Q: A methionine sits in a site of acidic side chains and hydrophobic patches on this toxin from Paraglaciecola sp. MB-3u-78, and the binder is a nanobody.

Target: MKYKLHQEAIEDLKEIGRYTLKHHGKNQRNIYLQGINKHFESLADMPLMGRPRNEIKEGYYSSEYKKHVIFYLIQENFIEVLGVLHETMLPERHL

Starting nanobody: QVQLVESGGGLVQAGGSLRLSCAASGSIIIILLMGWYRQAPGKQRELVATIRIDGITYYADSVKGRFTISRDNAKNTVYLQMNSLKPEDTAVYYCRHRAWTDSGLGRYWGQGTQVTVSS

In silico complex, binder last:
Amino acid sequence: MKYKLHQEAIEDLKEIGRYTLKHHGKNQRNIYLQGINKHFESLADMPLMGRPRNEIKEGYYSSEYKKHVIFYLIQENFIEVLGVLHETMLPERHL
Amino acid sequence: QVQLVESGGGLVQAGGSLRLSCAASGSIIIILLMGWYRQAPGKQRELVATIRIDGITYYADSVKGRFTISRDNAKNTVYLQMNSLKPEDTAVYYCRHRAWTDSGLGRYWGQGTQVTVSS
Repeated sequence: MKYKLHQEAIEDLKEIGRYTLKHHGKNQRNIYLQGINKHFESLADMPLMGRPRNEIKEGYYSSEYKKHVIFYLIQENFIEVLGVLHETMLPERHL
Repeated sequence: QVQLVESGGGLVQAGGSLRLSCAASGSIIIILLMGWYRQAPGKQRELVATIRIDGITYYADSVKGRFTISRDNAKNTVYLQMNSLKPEDTAVYYCRHRAWTDSGLGRYWGQGTQVTVSS
């Protein structure tokens, strides 16, 4: 199964890249973004490994990668990545 | 559809104060991040302040100590209290939200409100 990125998720990755470059340097940015991309591939292979997030909307899922949470939908032949948010934007009681 | 409407702009003398409001309406599930940007004529839009749903705030260096951002989650409204205003604060101020809606996780902008600070 493959993955597709929603435009808002693409923008999230750009912001993550800029932040990581500024605070941790080019090598750490590349490693972190590659890690996120590999995690997208893992989610596409095993879409149900994520946590259901029906409290946001029925059919939504999330999965953690280090300091970020990936939100996605499971489609027939692919997963759709809706966004990639820093964990601090998601208080435990409110997501 | 989501609509953001700013209010509270106007003309004020240097050293004065203004309070901006931005009310969000429409099919909103939850607003994760609320914020204010501004754009002076002939310049690029710049971030002024943000406030996360968990209460963490950020301020641009140029406004830190003078501006205060707050949010009222029950009203889906963000405020910017602007004190000790300077002529260089003159700009159109825009609110911007990062929110879950019926269409997914989106970024939304208001139409802007003019703030003019005379010397």

How should these comparisons be read?

A: All structures and outcomes are computed predictions, untested by experiment. Numbering is sequential, without an antibody scheme. Mutated residues are the nanobody's, and their contact partners are the target's. Each round is compared with the reference, the best design so far.

Q: In CDR1, Leu33 grazes Met89; in CDR3, Arg98 forms a salt bridge with Asp12. Would L33P/R98Y outcompete the starting design?

A: No, it is predicted to lose badly, and no reliable binding arrangement emerges. Proline may distort the backbone, and tyrosine cannot replace the charge, but either could be responsible.

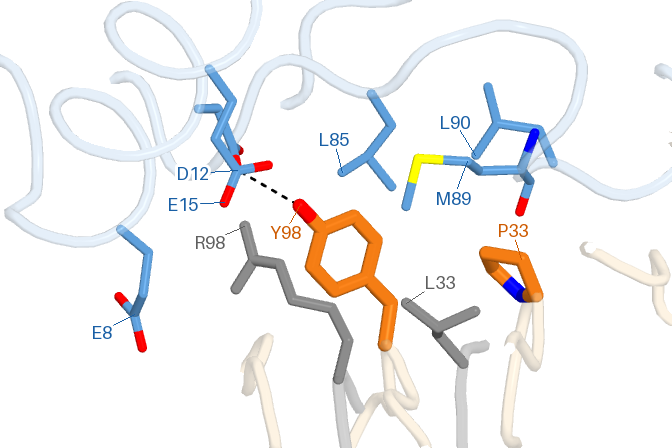
L33P/R98Y near target Asp12 and Met89, with old side chains gray, new ones orange and target residues blue. Here and below, any dashes link polar atoms that lie close in one sampled model; only those that persist from model to model count as bonds in the text.

Q: Arg107 in CDR3 bridges to Glu8, Asp12 and Glu15. Would binding be better or worse after L33R/R107Y?

A: Much better, by prediction, so this becomes the reference. The nanobody shifts, Arg33 takes over the bridges to Asp12 and Glu15, and Tyr107 rests against Glu8 and Glu11. Positive charge may be better placed at 33, though both mutations could contribute.

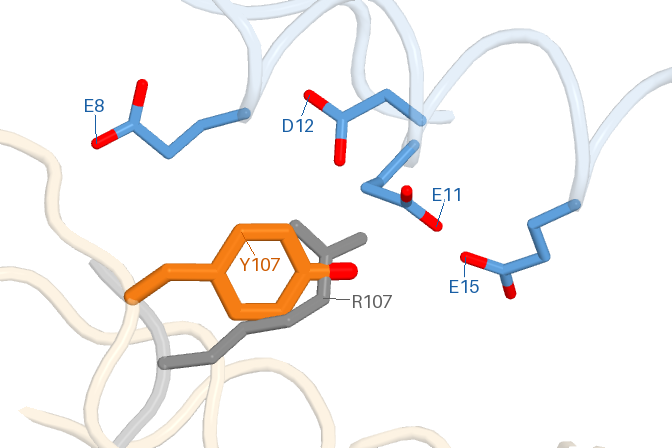
R107Y beside target Glu8, Glu11, Asp12 and Glu15.

Q: Arg52 in CDR2 lies against His86 and Met89 and hydrogen-bonds to Thr88. How does R52Y alter recognition?

A: Predicted recognition worsens sharply. Tyrosine contacts Glu15 instead, and the binder's Asp54 also loses Thr88. Arginine's reach and hydrogen-bond donors probably anchor this target loop.

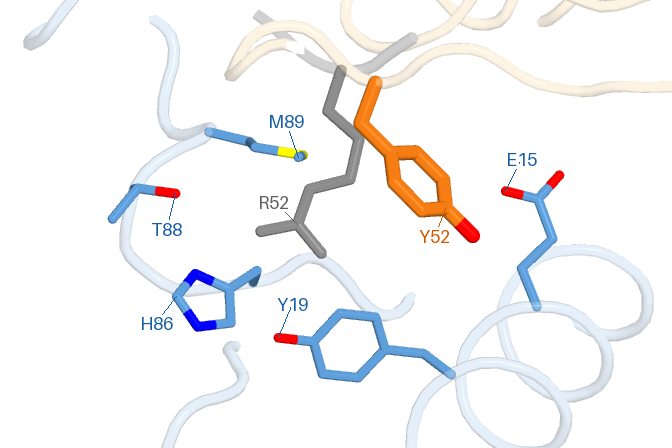
R52Y with target Glu15, His86, Thr88 and Met89.

Q: Also in CDR2, Ile53 touches Met89 and His94, and Tyr58 touches Arg18. True or false: I53S/Y58D strengthens binding.

A: True, modelled binding improves, and both are kept. Ser53 hydrogen-bonds to the Met89 backbone, while Asp58 forms a salt bridge with Arg18. Either polar pairing could explain the gain.

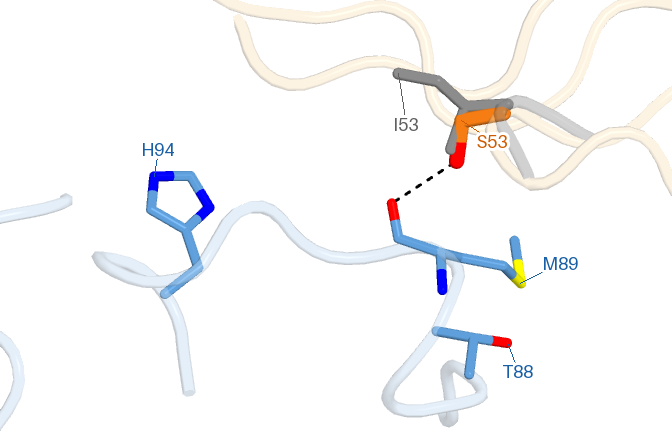
I53S near target Thr88, Met89 and His94.

Q: Leu105 in CDR3 touches Leu85 and bonds through its backbone to Tyr60; Tyr107 touches Glu8 and Glu11. What affinity change is expected for L105F/Y107R?

A: A decrease is expected. Phe105 reaches Ile56, Tyr60 and Phe71, and Arg107 regains its bridges, but the backbone bond disappears. The binder's Trp100 also loses Tyr60 and its bond to His94, so the added ring may crowd it.

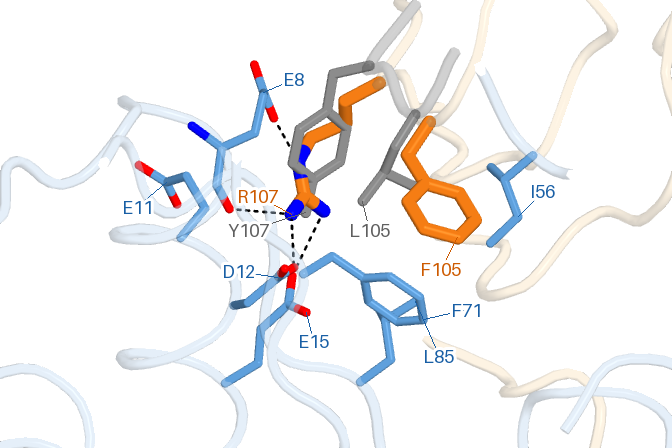
L105F/Y107R with target Glu8, Asp12, Glu15, Ile56, Phe71 and Leu85.

Q: Trp100 in CDR3 sits against Ile56, Tyr60 and Phe71 and hydrogen-bonds to His94. Would W100F outcompete the reference?

A: Yes, plausibly it would, and it becomes the reference. Phenylalanine gives up Tyr60 and the hydrogen bond, but still touches Ile56, Phe71 and His94 and adds Leu85. The smaller ring seems to fit this hydrophobic patch better.

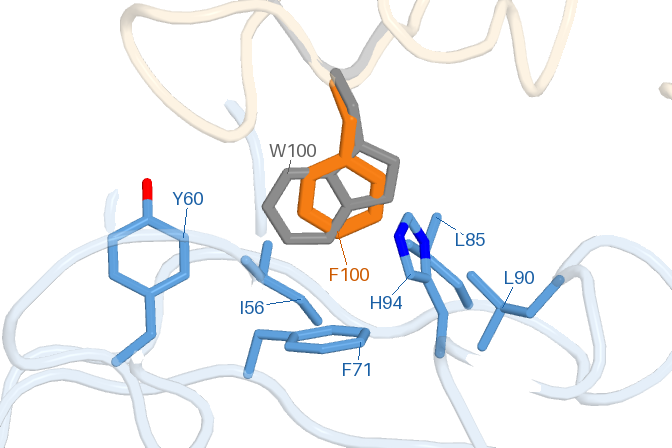
W100F among target Ile56, Tyr60, Phe71, Leu85 and His94.

Q: With Arg52 bonded to Thr88 and Tyr107 against Glu8 and Glu11, is binding better or worse after R52Y/Y107R?

A: Far worse, the prediction suggests. The nanobody shifts, Tyr52 moves to Glu15 and Arg18, and the binder's Ser53 loses its bond to Met89. Arg107's bridge to Glu8 apparently cannot offset the lost anchor.

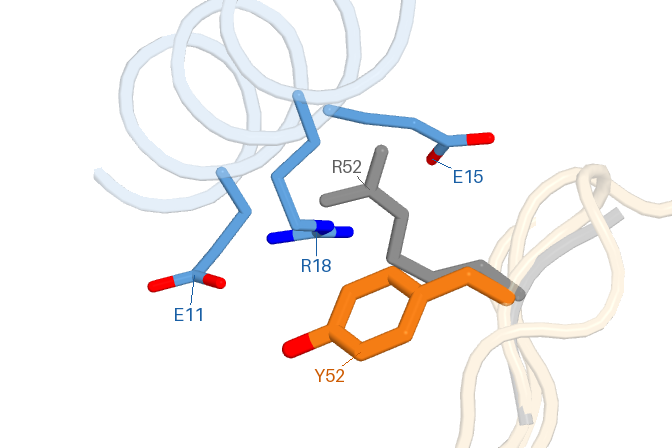
R52Y near target Glu11, Glu15 and Arg18, with the old binder overlaid on the new pose.

Q: Asp102 in CDR3 only brushes Lys57, and Tyr107 still touches Glu8 and Glu11. How does D102S/Y107L alter recognition?

A: Computed recognition improves, so both carry forward. Ser102 remains peripheral, Leu107 touches only Glu8, and the binder's Arg98 loses a bridge to Glu8. These contacts do not explain the gain.

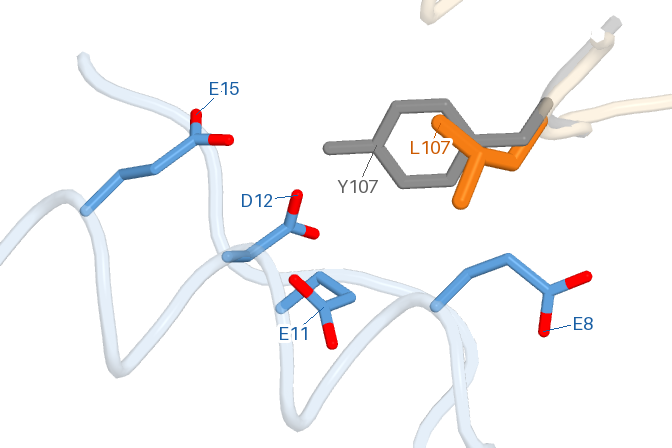
Y107L beside target Glu8, Glu11, Asp12 and Glu15.

Q: Arg33 bridges to Asp12 and Glu15 and touches Met89. True or false: R33F strengthens binding.

A: False; predicted binding weakens. Phenylalanine still touches Glu15 and Met89 but forms no salt bridges, suggesting that the charge itself matters here.

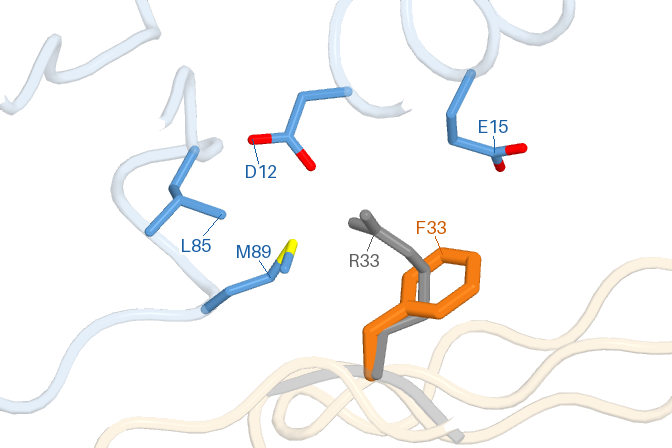
R33F with target Asp12, Glu15, Leu85 and Met89.

Q: Ser103 in CDR3 skims Lys57 and Tyr60, and Leu107 touches Glu8. What happens to affinity with S103K/L107K?

A: A large decrease is expected. Lys103 hardly engages, while Lys107 gains a bridge to Glu11. Repulsion between Lys103 and the target's Lys57 is conceivable, but the contacts show no clear cause.

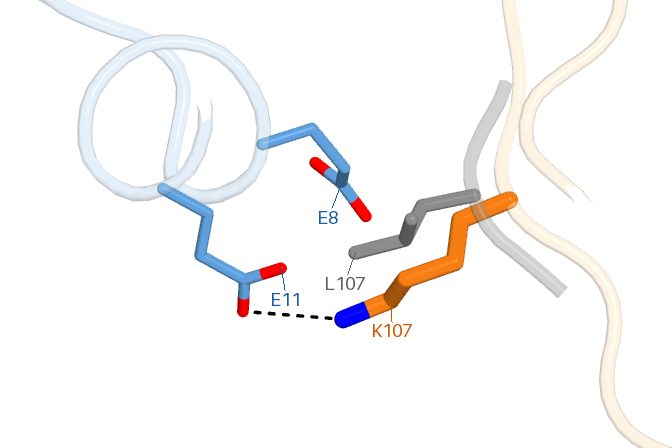
L107K beside target Glu8 and Glu11.

Q: Arg52 holds Thr88, while Arg98 binds Asp12 and the Leu82 backbone. Would R52N/R98G outcompete the reference?

A: No, it would plausibly lose heavily, and the complex cannot be modelled with confidence. Neither replacement has arginine's length or charge, so both anchors are probably lost.

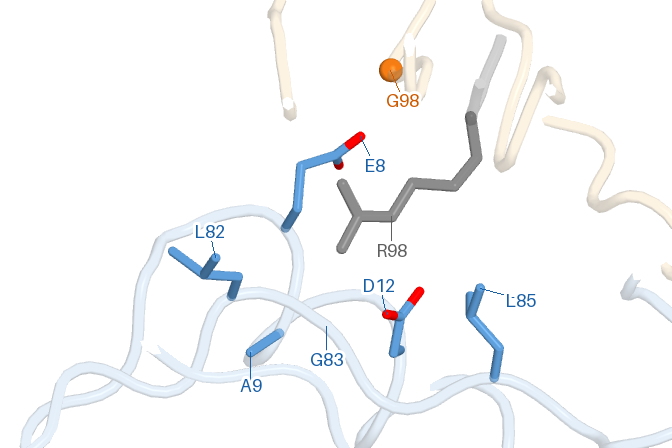
R98G near target Glu8, Asp12, Leu82 and Leu85.

Q: Ser103 makes only glancing contact with Lys57 and Tyr60. Is binding better or worse after S103V?

A: Neither; predicted binding is similar, and the reference stays. Valine is just as peripheral, so a small neutral substitution seems tolerated.

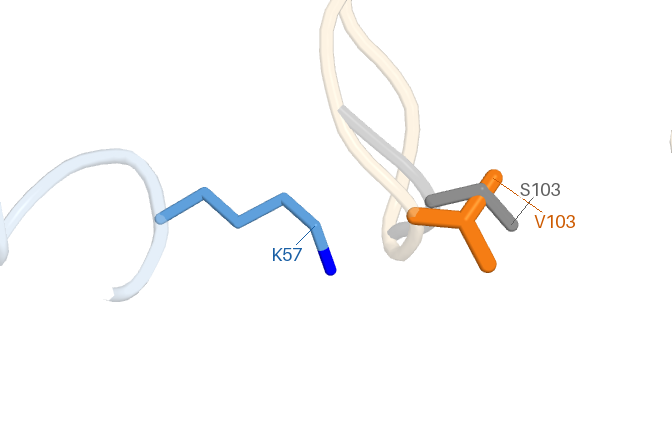
S103V near target Lys57.

Q: Arg52 hydrogen-bonds to Thr88, and Ser53 to the Met89 backbone. How does R52L/S53R alter recognition?

A: Modelled recognition worsens greatly. Leu52 retains only Met89, and Arg53 lies against Pro91. Both hydrogen bonds vanish, so an arginine next door apparently cannot stand in for Arg52.

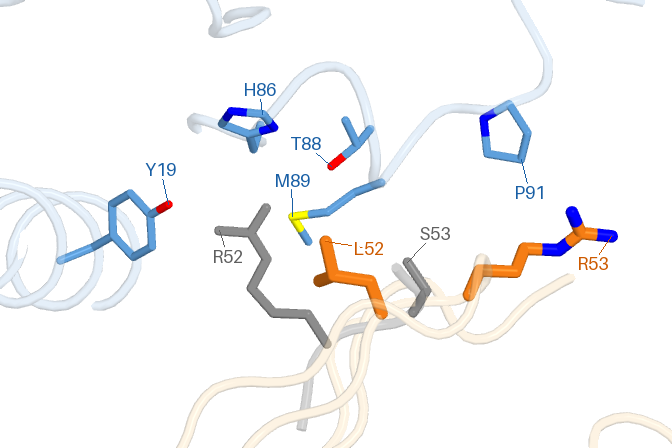
R52L/S53R with target His86, Thr88, Met89 and Pro91.

Q: Asp54 in CDR2 hydrogen-bonds to Thr88, and Asp58 now bridges to Arg18 and Lys22. True or false: D54L/D58L strengthens binding.

A: False; computed binding gets weaker. Leu54 holds Thr88 through a backbone bond, and Leu58 touches Tyr19 and Lys22. Losing the charge that complements this basic patch is a plausible cause, though position 54 may contribute.

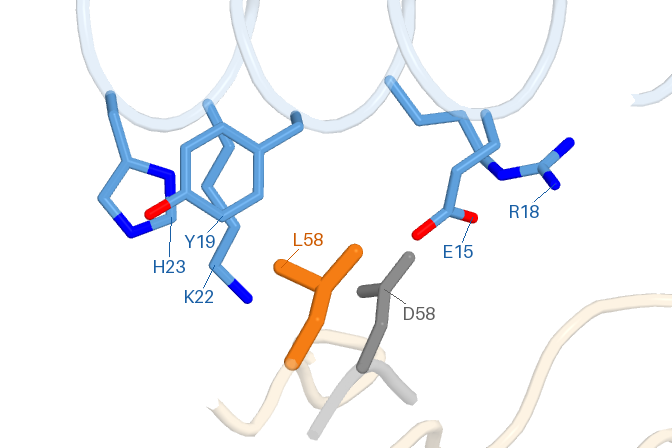
D58L near target Arg18, Tyr19 and Lys22.

Q: Arg52 meets His86, Thr88 and Met89, and Asp58 pairs with Arg18 and Lys22. How would R52W/D58W change affinity?

A: A steep decrease is predicted. Trp52 touches Glu15, Tyr19 and Met89, and Trp58 leans on Arg18. The salt bridges go, as do the bonds from binder residues 52 to 54 to the target loop. Bulk seems a poor substitute for polar pairing.

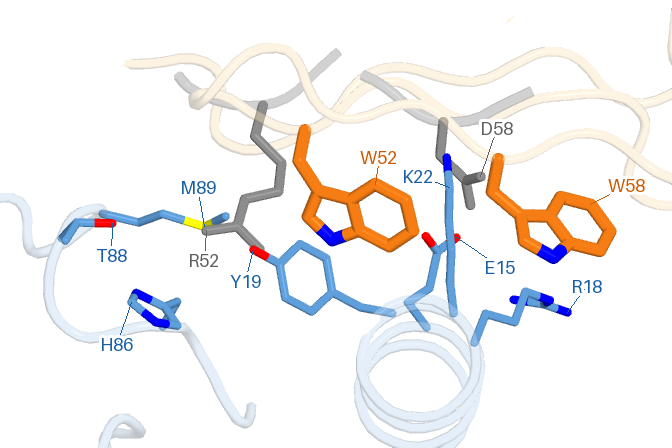
R52W/D58W with target Glu15, Arg18, Tyr19, Lys22, Thr88 and Met89.

Q: Thr101 in CDR3 has no lasting target contact, whereas Arg52 grips Thr88. Would R52Y/T101S outcompete the reference?

A: No, it is expected to fall far behind. Ser101 stays unengaged, Tyr52 hydrogen-bonds to Glu15, and the binder's Ser53 and Asp54 lose their bonds. R52Y probably dominates, given its effect alone.

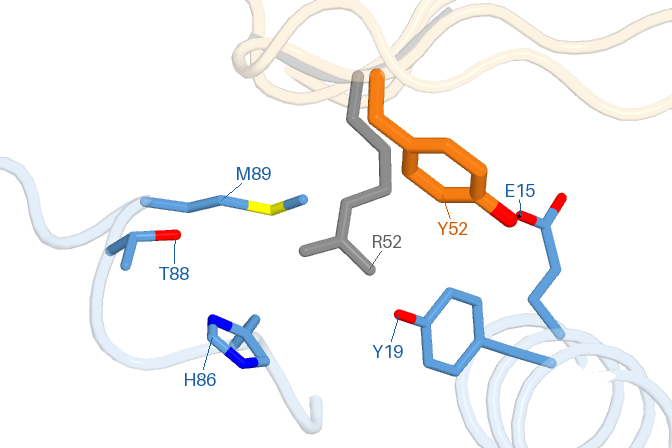
R52Y near target Glu15, Tyr19, Thr88 and Met89.

Q: Arg33 pairs with Asp12 and Glu15, and Leu107 touches Glu8. Is binding better or worse after R33I/L107R?

A: Much worse, as modelled. Ile33 keeps only Met89, while Arg107 bridges to Glu8, Asp12 and Glu15. This roughly reverses the charge move of round two, again suggesting that the placement of an arginine matters more than its tally of salt bridges.

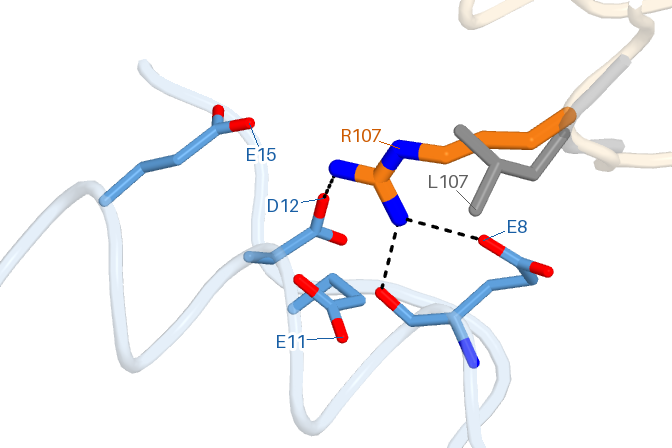
L107R beside target Glu8, Glu11, Asp12 and Glu15.

Q: Asp58 bridges to Arg18 and Lys22, and Leu105 nestles against Phe71, Leu82 and Leu85. How does D58E/L105Y alter recognition?

A: Predicted recognition worsens substantially. Glu58 keeps Arg18 but loses Lys22. Tyr105 keeps Leu82 and the backbone bond to Tyr60, but trades Phe71 and Leu85 for Glu8, and the binder's Arg33 loses Asp12. Either larger side chain may upset the fit.

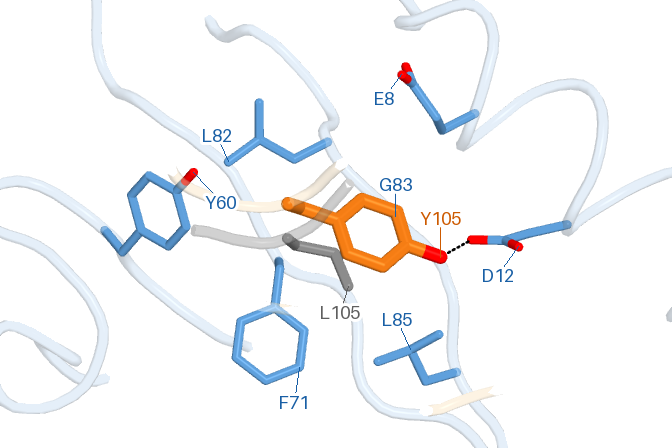
L105Y with target Glu8, Tyr60, Phe71, Leu82 and Leu85.

Q: Which design is best overall?

A: The reference from round eight, with L33R/I53S/Y58D/W100F/D102S/R107L relative to the start. It is predicted to bind far better, with a confidently modelled interface.

Final nanobody: QVQLVESGGGLVQAGGSLRLSCAASGSIIIILRMGWYRQAPGKQRELVATIRSDGITDYADSVKGRFTISRDNAKNTVYLQMNSLKPEDTAVYYCRHRAFTSSGLGLYWGQGTQVTVSS

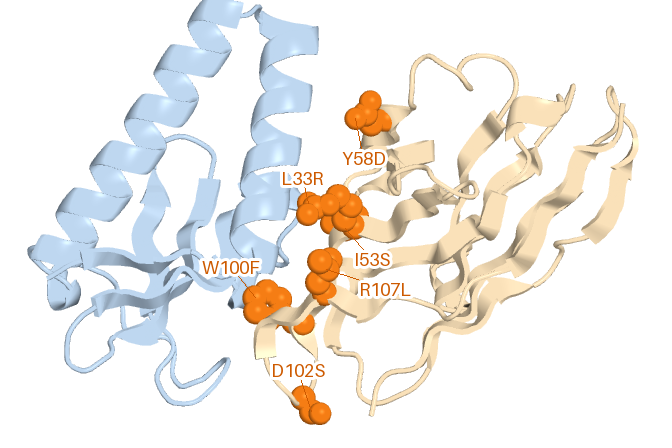
The final complex, target pale blue and binder pale orange, with side chains that differ from the start as orange spheres.

Q: What does this target want from a binder?

A: The predictions favor arginines at binder positions 33 and 98, facing the acidic helix that carries Asp12 and Glu15. They favor Arg52 at the target's Thr88, flanked by small polar Ser53 and Asp54, and Asp58 opposite Arg18 and Lys22. The hydrophobic patch around the target's Phe71 appears to suit the binder's Phe100 and Leu105.

They disfavor replacing Arg52, removing the charge at 33 or enlarging Phe100 to tryptophan. Aromatics at 105, positive charge at 107 and replacements for Asp58 or Arg98 also look unfavorable, though those appear only alongside other mutations.